Q: The target is a RelE/ParE family toxin of a type II toxin-antitoxin system, from Cyclobacteriaceae: MGKPEIIWDVKARNSLKKQIDHIKKDSLQAAEKIRDDIFDILDDLPANPLKFPSDKFKTDNDGNSRAFEKHGLRIAYLVSESYIKILRVRHVKQEPQQY

The starting binder is an antibody Fv: VH: QVQLVQSGAEVKKPGASVKVSCKASGYTFKLRDISWVRQAPGQGLEWMGVIYKDGDTEYAQKLQGRVTMTTDTSTSTAYMELRSLRSDDTAVYYCARRRVFGMDVWGQGTTVTVSS VL: DIQMTQSPSSLSASVGDRVTITCRASEDIHLQLSWYQQKPGKAPKLLIYAADILQTGVPSRFSGSGSGTDFTLTISSLQPEDFATYYCQQTLSQWTFGQGTKLEIK

Where does it sit?

A: It covers two helical stretches of the target, V10 to K17 and E32 to A47, plus the strand from E5 to W8 and the loop before it. Binder residues are marked HC or LC and numbered sequentially along each chain; unmarked residues are the target's. All structures and binding outcomes here are computed, with no experiment behind them.

Q: HC R99, in CDR-H3, forms salt bridges with D40 and D43. What is expected of HC R99A?

A: Binding is likely greatly impaired, and no reliable pose emerges. Alanine presumably leaves those carboxylates short of a key partner.

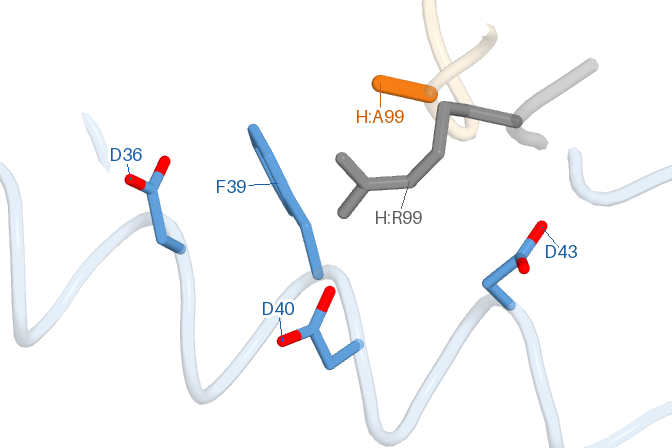
HC R99A near target D36, F39, D40 and D43, with the old side chain gray, the new one orange and target residues blue. Dashes in these pictures mark polar contacts in a single prediction; only those that persist from model to model count as bonds in the text.

Q: Is predicted binding diminished by HC R99K with HC T57W, at a position lacking steady contact?

A: Yes. Lysine keeps the D40 salt bridge but only rests against D43, and tryptophan grazes M1. The missing bridge may be the cost, though either swap could contribute.

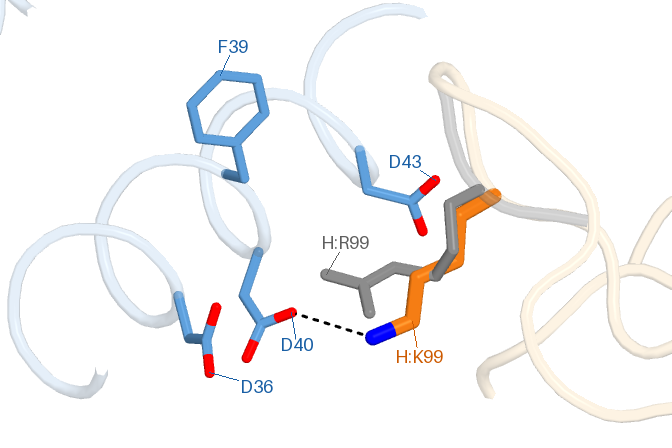
HC R99K with target D36, F39, D40 and D43.

Q: HC R32 pairs with D40, D43 and D44, while LC L31 lies against V10 and R13. True or false: HC R32Y with LC L31F weakens predicted binding.

A: True. Phenylalanine keeps leucine's contacts, but tyrosine only brushes D40 and D43. Lost charge pairing is a plausible cause.

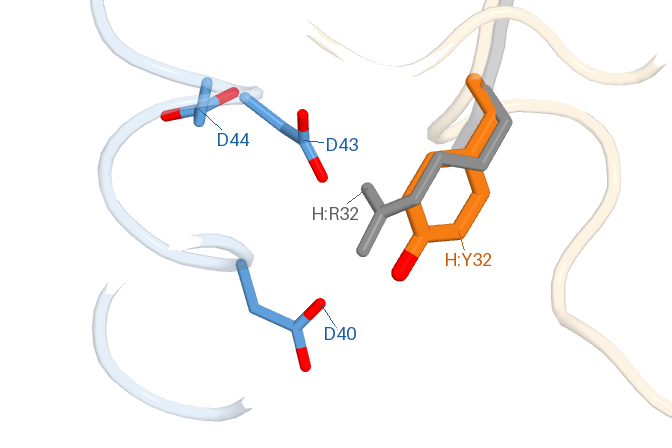
HC R32Y with target D40, D43 and D44.

Q: Framework residue LC Y49 hydrogen-bonds to R35 and lies against F39. What is the forecast for LC Y49E?

A: Likely far weaker binding. Glutamate touches F39 but forms no bond with R35, despite the opposite charge, and HC R99 loses D40. The ring's reach and bulk seem to matter.

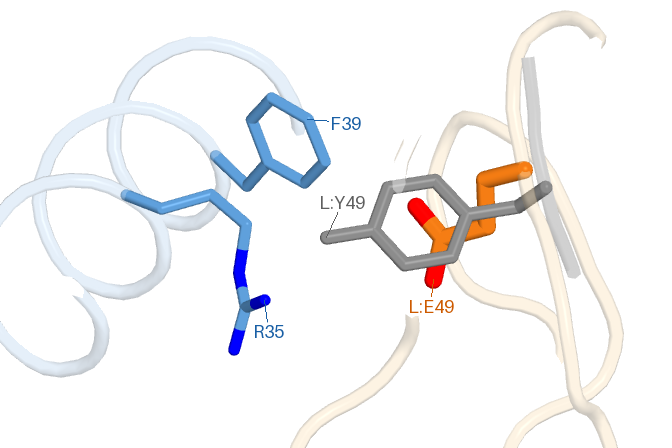
LC Y49E with target R35 and F39.

Q: LC A51 grazes R13. Does LC A51V diminish predicted binding?

A: No, it is about the same. Valine also just grazes R13, and lost contacts with E5 and I7 elsewhere carry no evident cost.

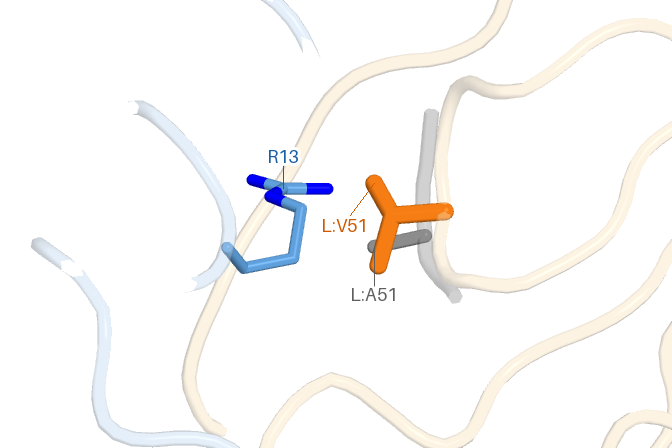
LC A51V with target R13.

Q: True or false: HC R99K alone, replacing the partner of D40 and D43, lowers expected binding.

A: True. The D43 salt bridge disappears again. Arginine's broad guanidinium group can probably span two carboxylates where lysine's single amine does not.

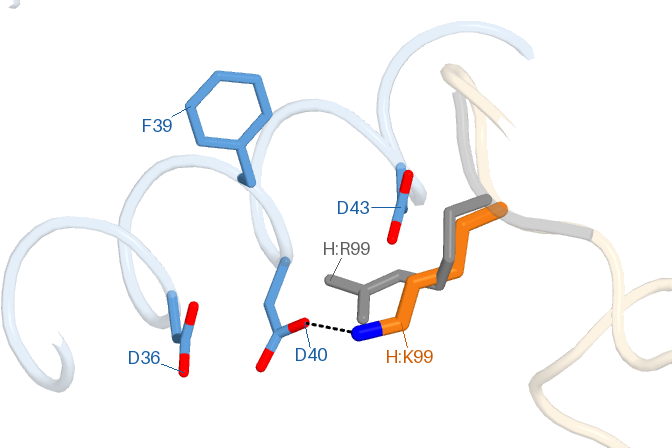
HC R99K with target D36, F39, D40 and D43.

Q: What is predicted for LC L31F, beside V10 and R13, together with LC Y49V, at the contact with R35 and F39?

A: A large loss. Phenylalanine preserves its position's contacts, while valine misses R35 and hardly reaches F39, making the shorter side chain the likelier cause.

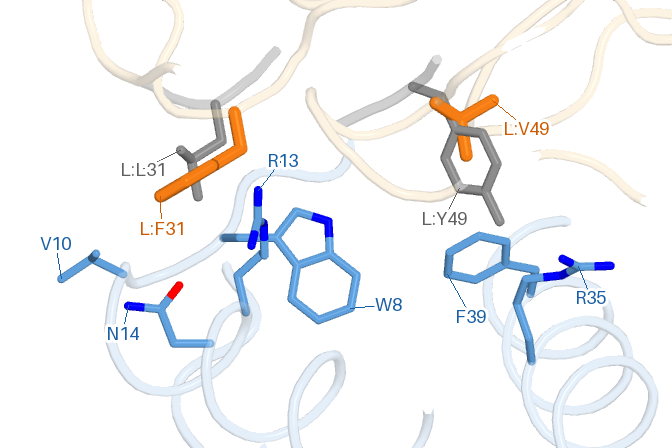
LC L31F and LC Y49V with target W8, V10, R13, N14, R35 and F39.

Q: HC K53 bonds to the D43 backbone and pairs with D44. Is modelled binding diminished in the HC K53R variant?

A: No, it is comparable. Arginine makes both interactions too.

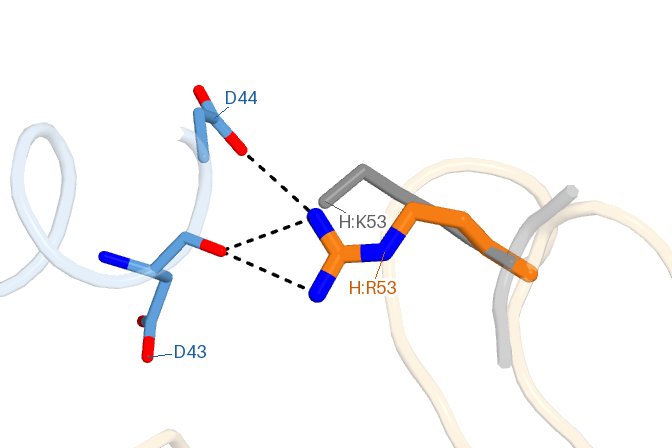
HC K53R with target D43 and D44.

Q: HC R32Y replaces the partner of D40, D43 and D44, and LC L54Y alters a residue whose backbone bonds to R35. True or false: together they weaken predicted binding.

A: False; it is about level. The backbone bond survives, and this time HC Y32 hydrogen-bonds to D40 and rests on D43. That may offset the lost charge, so the arginine is not always indispensable.

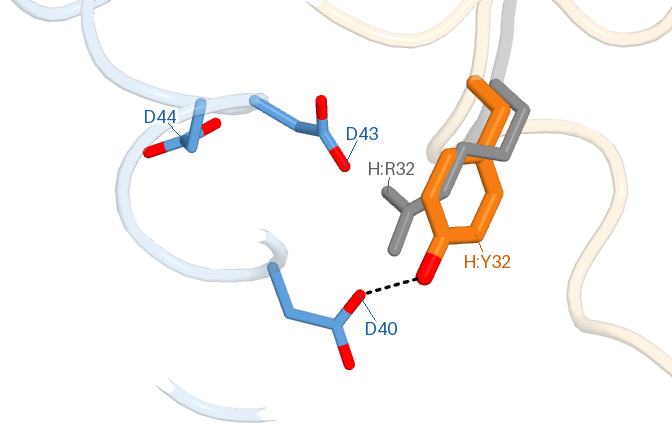
HC R32Y with target D40, D43 and D44.

Q: What is expected when HC R32K and HC R99H replace both arginines facing D40 and D43?

A: Likely much poorer binding. Lysine pairs only with D40, and histidine lies against F39. Neither bridges to D43, which probably undermines the hold on this acidic patch.

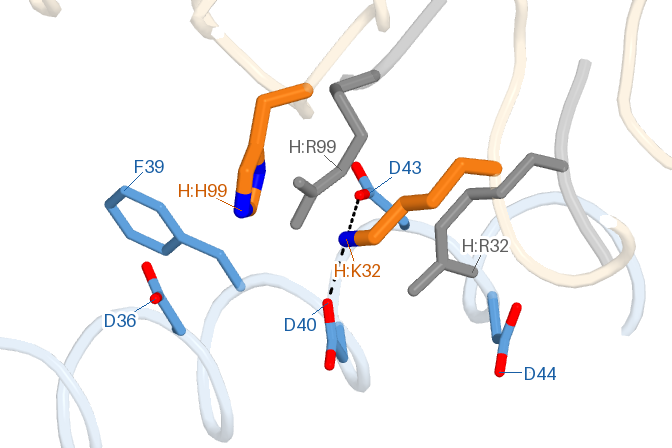
HC R32K and HC R99H with target D36, F39, D40, D43 and D44.

Q: HC K53Y replaces a contact with D43 and D44, and HC T57S a residue with no steady partner. Does predicted binding fall?

A: No, it stays similar. Tyrosine settles against A47, and serine makes no lasting contact. The D44 salt bridge appears dispensable.

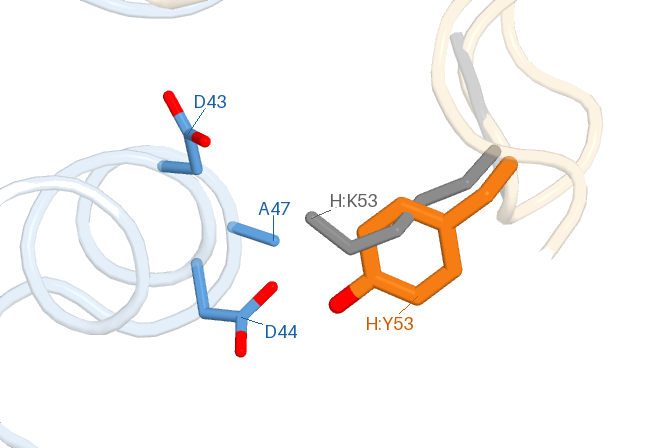
HC K53Y with target D43, D44 and A47.

Q: True or false: HC R99H alone, at the bridge to D40 and D43, reduces expected binding.

A: True. Histidine turns to D36 and F39, and neighboring salt bridges rearrange. Shorter and mostly uncharged, it seems a poor substitute between two aspartates.

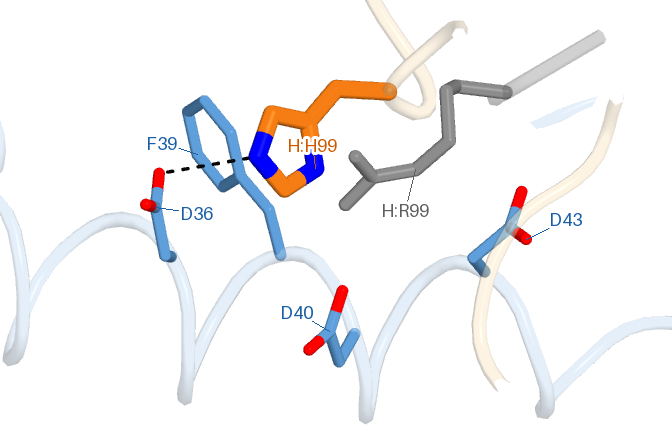
HC R99H with target D36, F39, D40 and D43.

Q: LC L31 touches V10 and R13, and LC I53 only skims R35 and F39. What is predicted for LC L31F with LC I53F?

A: Likely improved binding, and this variant becomes the parent sequence. LC F31 keeps the same partners, while LC F53 nestles against R13, L16, K17, R35 and F39. That ring, lying across both helices, probably explains the gain, though neither swap is tested alone.

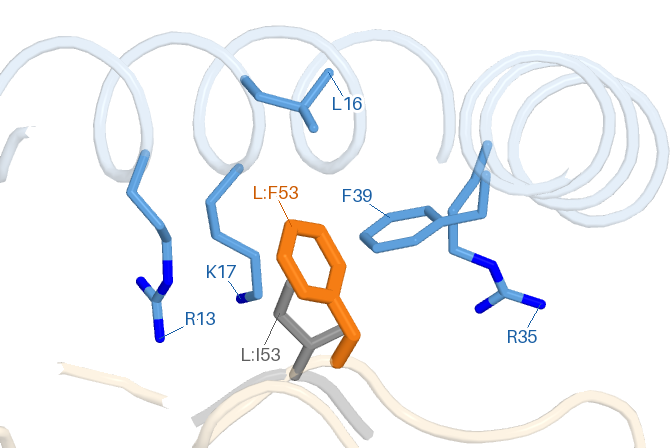
LC I53F with target R13, L16, K17, R35 and F39.

Q: LC Y49 now lies against both R35 and F39, and the LC L54 backbone still bonds to R35. Do LC Y49E and LC L54Y diminish predicted binding?

A: Yes, sharply. The backbone bond persists, but glutamate loses R35, and HC R99 loses both aspartates. This echoes LC Y49E alone, suggesting that the tyrosine helps position the whole interface.

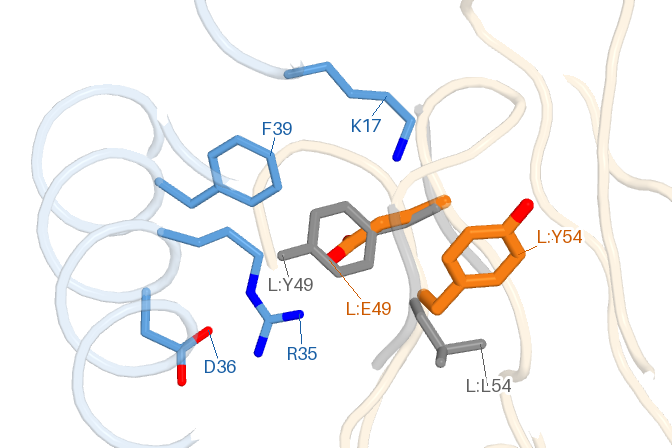
LC Y49E and LC L54Y with target K17, R35, D36 and F39.

Q: True or false: LC F31Y, beside V10 and R13, with LC Y49Q, beside R35 and F39, weakens modelled binding.

A: True, by a wide margin. LC Y31 adds contact with W8, but glutamine keeps only F39. Losing R35 is the likelier cause, as with the other replacements of LC Y49.

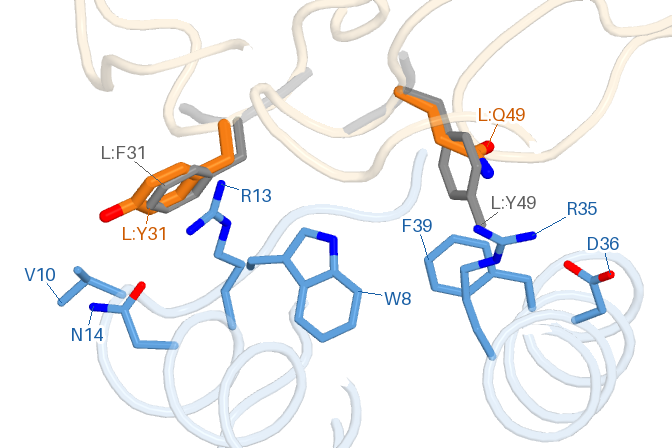
LC F31Y and LC Y49Q with target W8, V10, R13, N14, R35, D36 and F39.

Q: LC T91, in CDR-L3, has only marginal contact with E5. What is expected of LC T91S?

A: Binding is likely comparable to the parent sequence. Serine stays just as peripheral, so the methyl group apparently adds little.

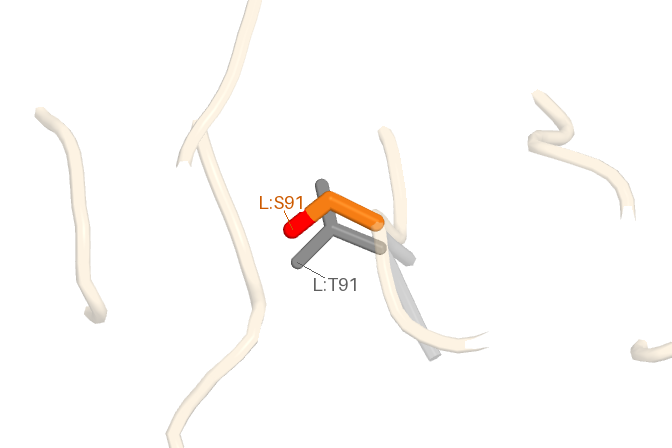
LC T91S, with no target residue close enough to be drawn.

Q: LC L92 skims E5 and I7. Is predicted binding diminished by LC L92Y?

A: No, it holds steady. Tyrosine rests on I7 while LC H30 loses that contact, perhaps an even trade.

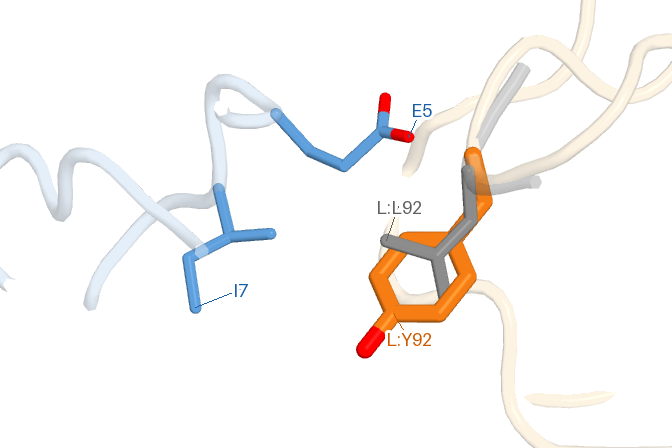
LC L92Y with target E5 and I7.

Q: LC Q32 hydrogen-bonds to the I6 backbone. True or false: LC Q32N lowers predicted binding.

A: False; it is predicted to bind better, and the swap is kept. Asparagine retains the bond, and LC W95 regains its hydrogen bond and packing with E5, absent in the parent sequence. The shorter amide may let the strand sit closer, though earlier variants lose those E5 contacts without penalty.

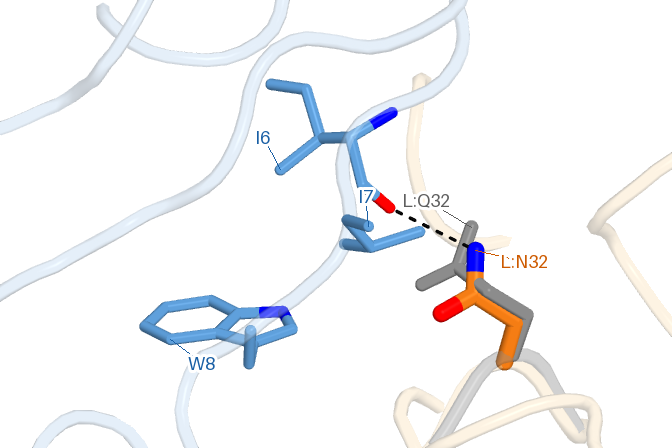
LC Q32N with target I6, I7 and W8.

Q: Which design comes out best overall?

A: The one carrying LC L31F, LC I53F and LC Q32N, with a confidently modelled interface and far better predicted binding than the start: VH: QVQLVQSGAEVKKPGASVKVSCKASGYTFKLRDISWVRQAPGQGLEWMGVIYKDGDTEYAQKLQGRVTMTTDTSTSTAYMELRSLRSDDTAVYYCARRRVFGMDVWGQGTTVTVSS VL: DIQMTQSPSSLSASVGDRVTITCRASEDIHFNLSWYQQKPGKAPKLLIYAADFLQTGVPSRFSGSGSGTDFTLTISSLQPEDFATYYCQQTLSQWTFGQGTKLEIK

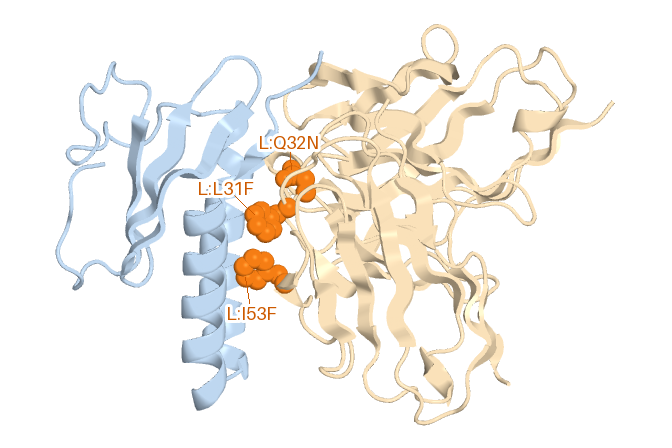
The whole final complex, with the target pale blue, the binder pale orange and side chains that differ from the start as orange spheres.

Q: What does this target want from a binder?

A: The predictions favor arginine at HC 99 to bridge D40 and D43, supported by HC R32, and tyrosine at LC 49 to meet both R35 and F39. They favor phenylalanine at LC 53 between the helices, seen only together with LC F31, and asparagine at LC 32 against the I6 backbone. HC V100 and HC F101 supply hydrophobic contact, and HC D54, HC D56 and HC R98 pair with K3 and E5, though none of these is varied. HC 53, LC 51, LC 91 and LC 92 tolerate the swaps tried. The predictions disfavor replacing HC R99, even with lysine, and trading the LC Y49 ring for a smaller side chain, whether acidic, polar or hydrophobic.